# Redesigning an Antibody Fv against a Bacterial EIIA Domain

## The target and its site

The target is a bacterial PTS EIIA type-2 domain-containing protein. EIIA domains pass phosphate along the relay that bacteria use to import sugars. The binder is an antibody Fv, a heavy and a light variable domain. Prefixes H: and L: mark its residues; residues without a prefix belong to the target. Numbering runs sequentially along each chain.

Target: MSFLARLRPELVHVAPPWRTFGATVTGLVDSLVSAGTLDAEVRDDAVRAVMTREDESSTALLDIGVGVPHARLAGLRQAVVALAVSRAGLYEPVPTVPVATVALVLSPPSATADHLRILTDIATLLRSPELRAALLAAPDADAALAALGTHARAIPSR

Starting design: VH: EVQLVESGGGLVQPGGSLRLSCAASGFLILLYSIHWVRQAPGKGLEWVASIYRFNGKTSYADSVKGRFTISADTSKNTAYLQMNSLRAEDTAVYYCARLSITYRDREIHIRLDYWGQGTLVTVSS VL: DIQMTQSPSSLSASVGDRVTITCRASQSIGDRLAWYQQKPGSAPSLLIYSASRLHSGVPSRFSGSRSGTDFTLTISSLQPEDFATYYCQQSNSTFRLTFGQGTKVEIK

The predicted pose of the binder on its target:
Amino acid sequence: MSFLARLRPELVHVAPPWRTFGATVTGLVDSLVSAGTLDAEVRDDAVRAVMTREDESSTALLDIGVGVPHARLAGLRQAVVALAVSRAGLYEPVPTVPVATVALVLSPPSATADHLRILTDIATLLRSPELRAALLAAPDADAALAALGTHARAIPSR
Amino acid sequence: EVQLVESGGGLVQPGGSLRLSCAASGFLILLYSIHWVRQAPGKGLEWVASIYRFNGKTSYADSVKGRFTISADTSKNTAYLQMNSLRAEDTAVYYCARLSITYRDREIHIRLDYWGQGTLVTVSS
Amino acid sequence: DIQMTQSPSSLSASVGDRVTITCRASQSIGDRLAWYQQKPGSAPSLLIYSASRLHSGVPSRFSGSRSGTDFTLTISSLQPEDFATYYCQQSNSTFRLTFGQGTKVEIK
């Protein structure tokens, strides 16, 4: 899957200290910079683009506790992704209803097909309650990636 | 610019079939729920069917359940309404509409914010 | 399903009149109610969502309120462009909707 192929342990965050949407997006963008997949000079533009996009239409799926913040970013050479999971919740769009799993996607403006494919892969994986539970139970990034890989292999080929 | 454009309406005999299309532009239909709403001549609005964002869960009004199927092709950014076993009472203008959800002031805001222009389906001998 | 009972079914009014339309839900739906305007030959357009919040570009003469399961759309001073049919719609679920039967506002 395009989504899973773009993840590495340093782009997967288990139980980070983030408790707001802004902190979660900023933390995930900073992990892309630290991993060398996003230039530090576009870091503020990336955070701003994601914030602006979420304000147009929320990506929070409260019934399953998943958020998929995303944006098109000028100057980006290829699509990049990062993941956070936290049993404590990462943010609450409404009181007492947490989002506990967040997949961030940044794509070049021209990469519409890749952008849609990555978002579709995220939807296919994260609609599994078994995978969501395994991610929340994972003790670290390697365990979370292993759970993703196991569930991806169980999905029939397209 | 957000747009929804319905097509595929026309004249069909009772018992016939028709497929309506709802082509979306300015947004990705994967991220929104799409609803079909119909209006018989001189009558009010009747909700017909929906396809839920992300997971593709479908729901139908009792009057069409078993006869109509809503679907989406995310690669074409288009939703569909397959209508089978059509009856005279299915005669209506069919609209597709986008359901938007936002969270503001710690509240959930839900509405059909964009509508297509509609396509007329006439079921008549 | 949640039934929406809208009243009156029609009314006649003059430009400048205050117009009130009501909608009652068959069960509690909180603020999850929208109002739509439809002119002849056109698609519906959103006026109000979450019971009382104006959609972008809607004139301030439109307002909405809730008391329990009773919802009210008010037009404070009717304009010539406001002669239309108005529908309430419950959105207690994001994938099953119900409309009121409509209220036609006609020129007196």

Structures and outcomes alike are computed, not measured: a model predicts each mutant's complex and how well its interface should hold.

The site combines a greasy helical face around L119 and A123 with the loops S57–V68 and E92–P95. Charged residues, among them R53, D55, E56, D63 and R127, lie around it. In the starting design, CDR-H1 places H:L30 on L119, H:L31 on H70 and H:Y32 on S57. In CDR-H2, H:F54 fills a pocket of L61, V68, I122 and A123, while the side chain of H:R53 hydrogen-bonds to the backbone of S58 and A60. In CDR-H3, H:I101 pairs backbone to backbone with S58, and H:Y103 lies across S58, A60, L62, P93 and V94.

Each mutant below is compared with the baseline, the best design so far.

## The helical face and the S58 loop

Should H:L28→F/H:I101→L be made, recognition of the target is predicted to improve. H:L28 only grazes H115 and L119, whereas H:F28 lies against T112, H115, L116 and L119. H:L101 keeps the backbone pairing with S58 and adds a backbone hydrogen bond to S57. The larger aromatic surface at 28 is a plausible contributor, though the two replacements are not separated. This mutant becomes the baseline.

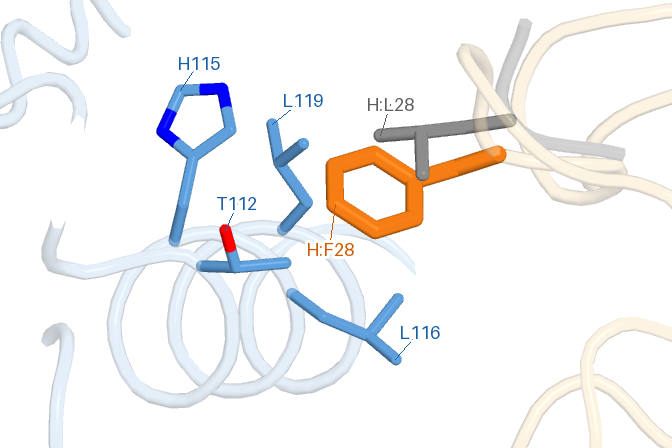
H:L28→F beside T112, H115, L116 and L119, with the old side chain gray, the new one orange and the target's residues blue. Here and below, any dashes link polar atoms that lie close in one sampled model; the text goes by what most predictions agree on, which may be fewer bonds.

Scoring of H:F28→D/H:Y32→F/H:Y103→K against the target is predicted to place it far below the baseline. The baseline has H:F28 on the helical face, H:Y32 on S57 with a hydrogen bond to R53, and H:Y103 across S58, A60, L62, P93 and V94. The model settles on no reliable pose for the mutant, so its new contacts cannot be read. Putting charge at two largely greasy contacts may be costly, but the shares of the three replacements stay unknown. The baseline stands.

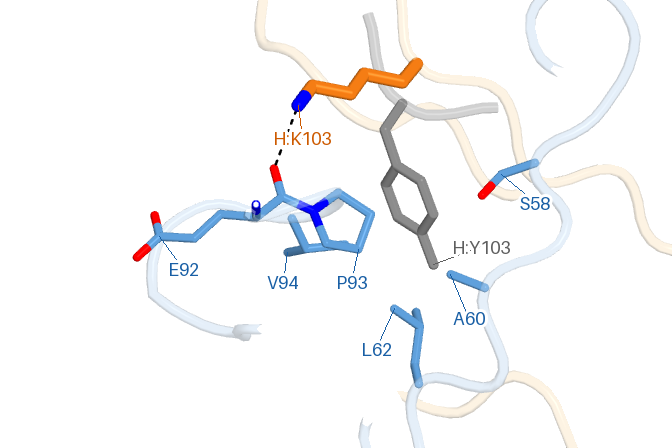
H:Y103→K near S58, A60, L62, E92, P93 and V94.

After H:Y52→N/H:R104→L/H:I108→L, the binder is predicted to show a large loss in affinity relative to the baseline. The contacts at stake are small: H:Y52 brushes D63, H:R104 brushes D55 and H:I108 brushes V94. The first two disappear and the third persists with leucine. Such slight changes do not explain so large a drop. The baseline is kept.

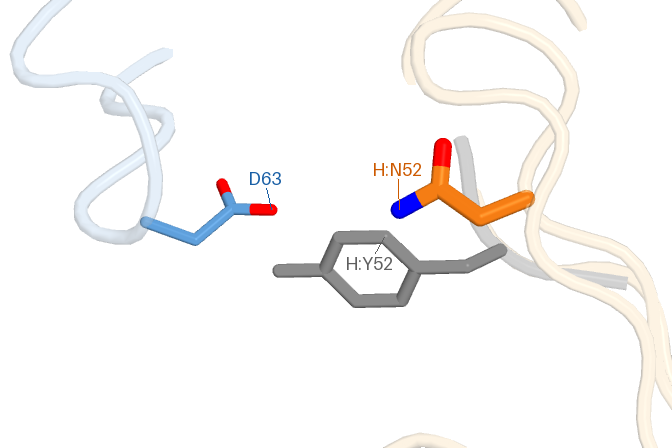
H:Y52→N near D63.

## Around H70 and L119

When H:L31→Q/H:Y52→D is applied, contact with the target is predicted to weaken. H:Q31 actually gains hydrogen bonds to R53 and H70, and touches L119 as well as H70. Meanwhile H:D52 loses the light contact with D63, and H:F54 no longer reaches I64. One possible cost is the new negative charge of H:D52 close to the acidic D63. The pair does not show which replacement matters more, and the baseline is unchanged.

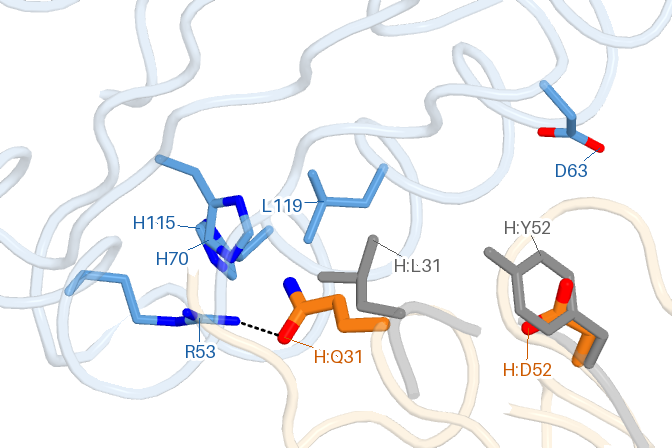
H:L31→Q and H:Y52→D near R53, D63, H70, H115 and L119.

Once H:L30→I/H:Y103→K is in the sequence, affinity is predicted to be much lower. H:I30 keeps L119 and A123 and adds T120. H:K103 forms a salt bridge with E54 and a hydrogen bond to S58, but gives up A60, L62 and V94. The lost greasy contact at 103 probably outweighs the new polar bonds, although the replacement at 30 is not tested alone. The baseline remains in place.

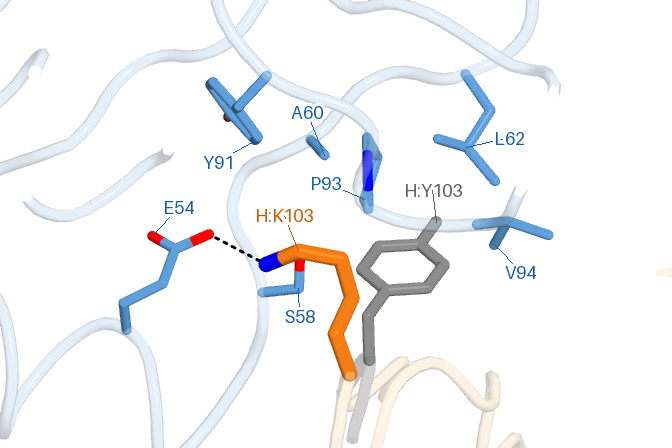
H:Y103→K near E54, S58, A60, L62, Y91, P93 and V94.

Should H:L30→F/H:L31→F be made, recognition of the target is predicted to deteriorate. H:F31 reaches V68 and L119 in addition to H70, while H:F30 keeps A123 and loses L119. The neighbours largely exchange contacts, so the contacts alone do not account for the result. Two bulkier rings side by side may simply fit less well. The baseline still holds both leucines.

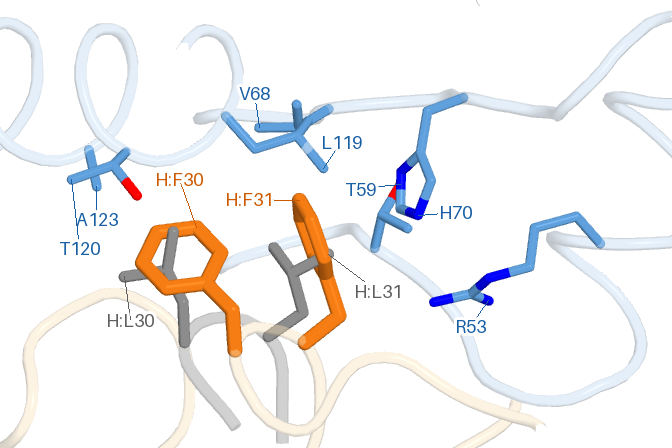
H:L30→F and H:L31→F near R53, T59, V68, H70, L119, T120 and A123.

## The L61–I64 loop and R127

Scoring of H:N55→I/H:S100→N against the target is predicted to place it far above the baseline. H:N55 has a hydrogen bond to D63; H:I55 replaces it with packing on L61, D63 and I64. H:S100 only grazes S57, whereas H:N100 hydrogen-bonds to S57 and to the backbone of E56. H:R53 swings away from S58, A60 and L61, and its backbone now bonds to R127, with the two like charges close together. Greasy contact at 55 and polar contact at 100 may both help, but they arrive together. This is the new baseline.

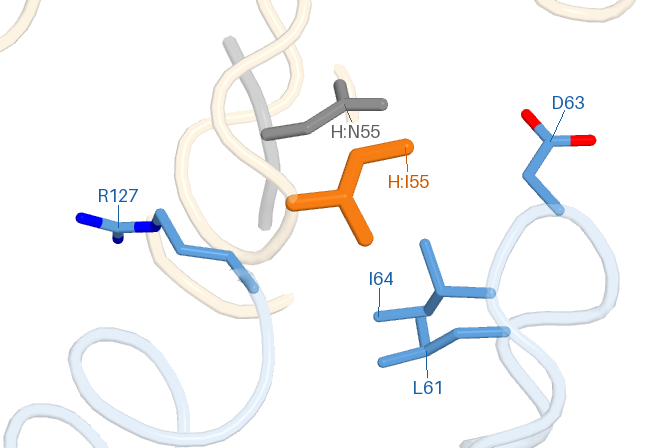
H:N55→I near L61, D63, I64 and R127.

After H:I55→M/H:N100→M, the binder is predicted to show a loss in affinity relative to the baseline. H:M55 gives up L61, D63 and I64 for a faint touch on R127. H:M100 still lies on S57 but loses both hydrogen bonds. H:R53 returns to S58, A60 and L61, which does not make up the difference. The packing lost at 55 is a likely part of the cost. The baseline keeps H:I55 and H:N100.

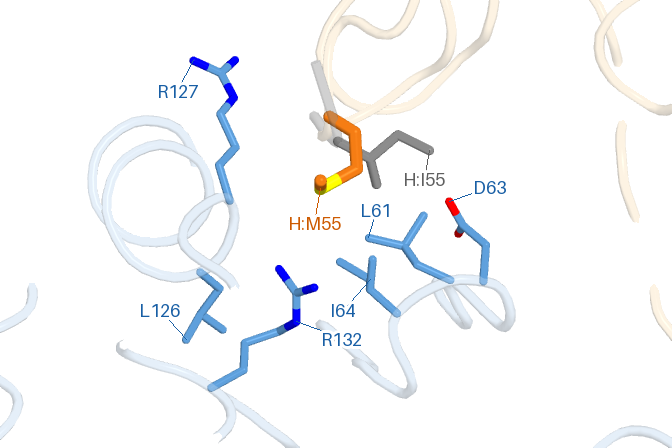
H:I55→M near L61, D63, I64, L126, R127 and R132.

When H:R53→Q/H:F54→M/H:Y103→I is applied, contact with the target is predicted to strengthen. H:Q53 keeps the backbone hydrogen bond to R127, and the positive charge near R127 and R158 is gone. H:M54 retains L61, V68 and A123 but drops I122; H:I103 retains S58, P93 and V94 but drops A60 and L62. H:I108 now rests on L62 and V94. Relief of like-charge repulsion is a reasonable inference, though no single replacement is isolated. All three enter the baseline.

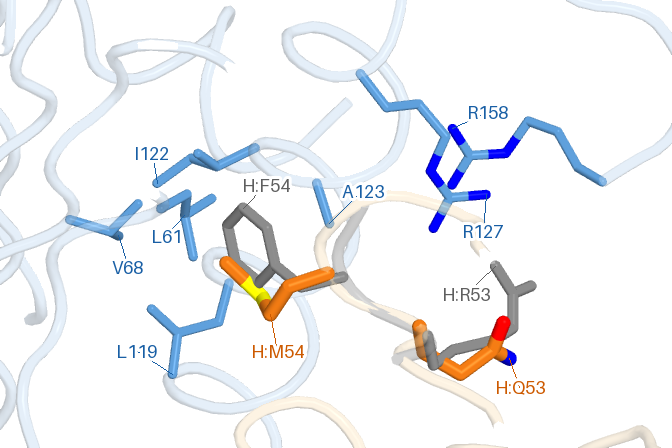
H:R53→Q and H:F54→M near L61, V68, L119, I122, A123, R127 and R158.

## The greasy pocket and the S57–S58 edge

Once H:F28→Y/H:Y32→R/H:M54→E is in the sequence, affinity is predicted to be much lower. In the baseline, H:F28 covers T112 and L116, H:Y32 covers S57, and H:M54 sits among L61, V68 and A123. The mutant yields no dependable placement for any of the three. A negative charge facing that greasy pocket is a likely problem, but the triple change cannot assign blame. The baseline is untouched.

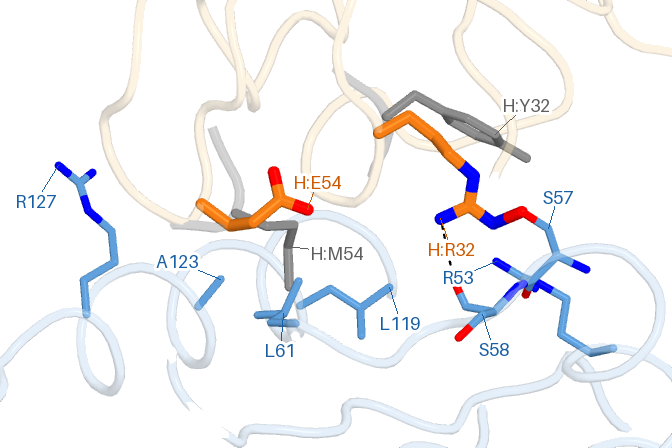
H:Y32→R and H:M54→E near R53, S57, S58, L61, L119, A123 and R127.

Should H:N100→T/H:L101→I be made, recognition of the target is predicted to continue about unaltered. H:T100 merely grazes E56 and S57, losing the hydrogen bonds of H:N100, while H:Y32 gains one to S57. H:I101 preserves the backbone pairing with S58. H:I108 leaves L62 and V94. The new bond from H:Y32 may offset part of what is lost. The baseline is retained.

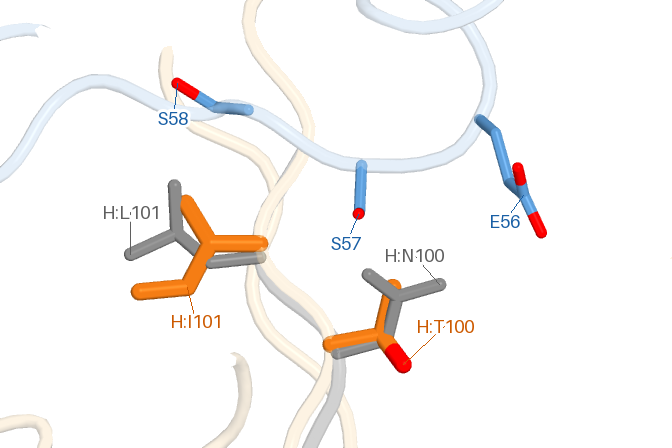
H:N100→T and H:L101→I near E56, S57 and S58.

Scoring of H:G56→S/H:L101→R/H:I108→D against the target is predicted to place it about level with the baseline. H:S56 rests on R127. H:R101 keeps the backbone pairing and adds side-chain hydrogen bonds to S58 and the backbone of A60, plus contact with L62. H:D108 only skims L62 and V94, and H:M54 loses V68. Gains and losses may cancel. The baseline does not change.

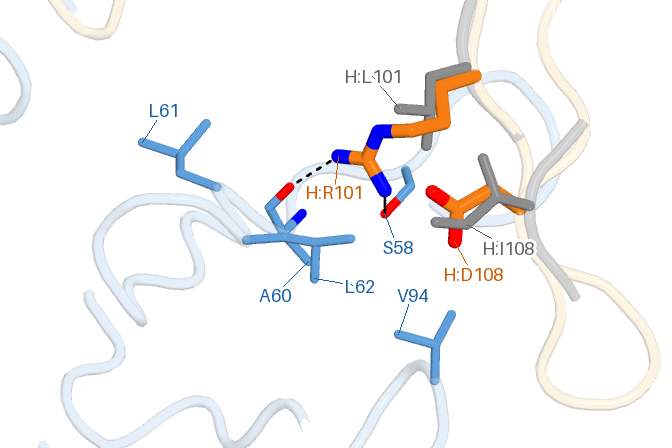
H:L101→R and H:I108→D near S58, A60, L61, L62 and V94.

## D63, the helix and E92

After H:M54→D/L:F95→Y, the binder is predicted to show a large loss in affinity relative to the baseline. H:M54 occupies the L61, V68 and A123 pocket; L:F95, in CDR-L3, rests on D63. Neither new residue can be placed with confidence. As with glutamate at 54, an acid in greasy surroundings is a plausible cause, but L:Y95 changes too. The baseline is kept.

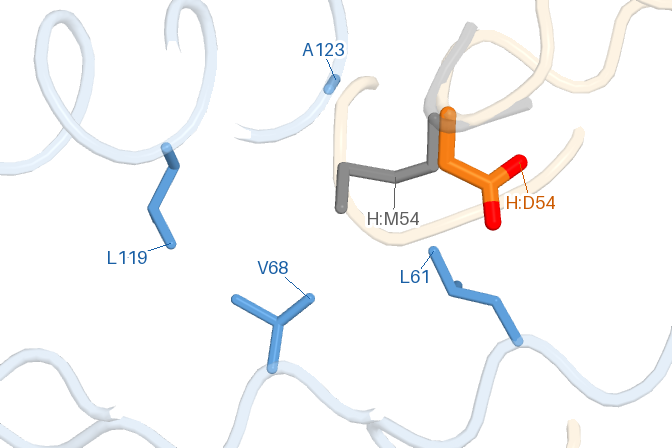
H:M54→D near L61, V68, L119 and A123, with the mutant laid onto the earlier design's pose.

When H:L30→N/H:G56→E/L:F95→R is applied, contact with the target is predicted to weaken. H:N30 trades packing on L116, L119 and T120 for a hydrogen bond to T120. H:E56 gains a salt bridge with R127, yet the backbone bond from H:Q53 to R127 disappears. L:R95 scarcely meets D63. Loss of greasy contact at 30 may outweigh the new salt bridge. The baseline stays.

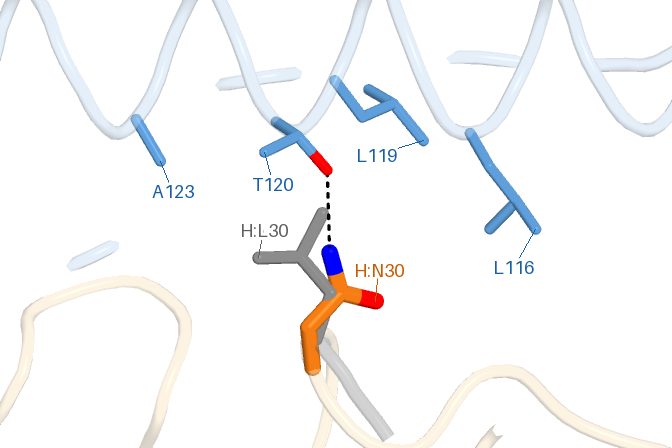
H:L30→N near L116, L119, T120 and A123.

Once H:L101→N/H:R106→H is in the sequence, affinity is predicted to be about unchanged. H:N101 keeps the backbone pairing with S58. H:R106 has a salt bridge with E92, a hydrogen bond to its backbone and packing on P95; H:H106 loses the salt bridge but bonds to the backbone of E92 and P93 and stays on P95. H:I108 drops L62 and V94. The retained polar contacts may cushion the loss. The baseline carries through.

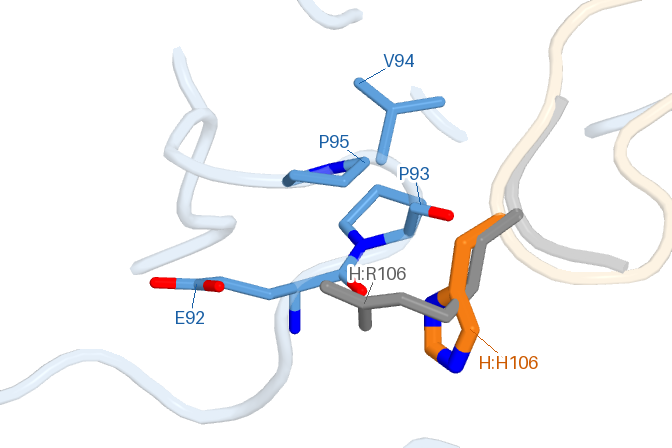
H:R106→H near E92, P93, V94 and P95.

The overall best is therefore the H:R53→Q/H:F54→M/H:Y103→I mutant, which also carries H:F28, H:I55, H:N100 and H:L101. It is predicted to bind far better than the starting design.

Final design: VH: EVQLVESGGGLVQPGGSLRLSCAASGFFILLYSIHWVRQAPGKGLEWVASIYQMIGKTSYADSVKGRFTISADTSKNTAYLQMNSLRAEDTAVYYCARLNLTIRDREIHIRLDYWGQGTLVTVSS VL: DIQMTQSPSSLSASVGDRVTITCRASQSIGDRLAWYQQKPGSAPSLLIYSASRLHSGVPSRFSGSRSGTDFTLTISSLQPEDFATYYCQQSNSTFRLTFGQGTKVEIK

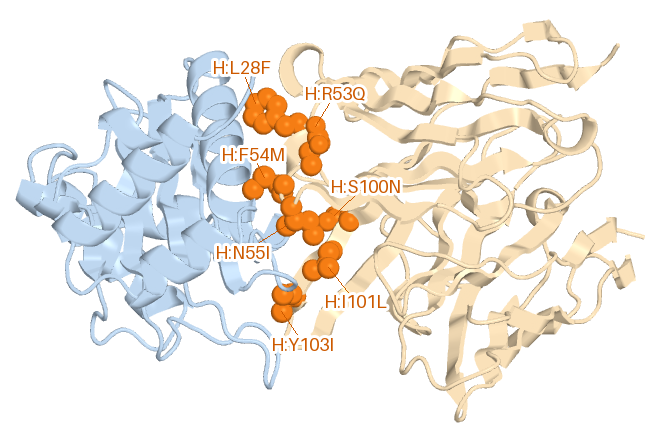
The whole final complex, with the target pale blue, the binder pale orange and the side chains that differ from the start shown as orange spheres.

## What this target wants from a binder

The predictions favor a greasy heavy-chain surface with a few well-placed polar contacts. On the helical face, they favor phenylalanine at H:28 and leucine at H:30; H:L31 adds contact with H70 and L119. At H:54, an uncharged, greasy side chain suits the L61, V68 and A123 pocket, and both acids tried there belong to mutants that fall far behind. At H:55, isoleucine is favored against L61, D63 and I64. At H:103, tyrosine and isoleucine both serve, while lysine appears only in far weaker mutants.

Near R127, an uncharged H:Q53 looks preferable to arginine. H:N100 supplies polar contact with E56 and S57, but the level result with threonine suggests its bonds are not essential. H:101 tolerates varied side chains while its backbone pairing with S58 persists. H:106 accepts arginine or histidine near E92, and H:I108 seems able to lose its packing at little predicted cost.

The main thing to avoid is charge facing the greasy pocket, and a new salt bridge should not be bought with lost packing. Most of these replacements were made together, so each lesson is a lead to test singly, and real binding remains unknown.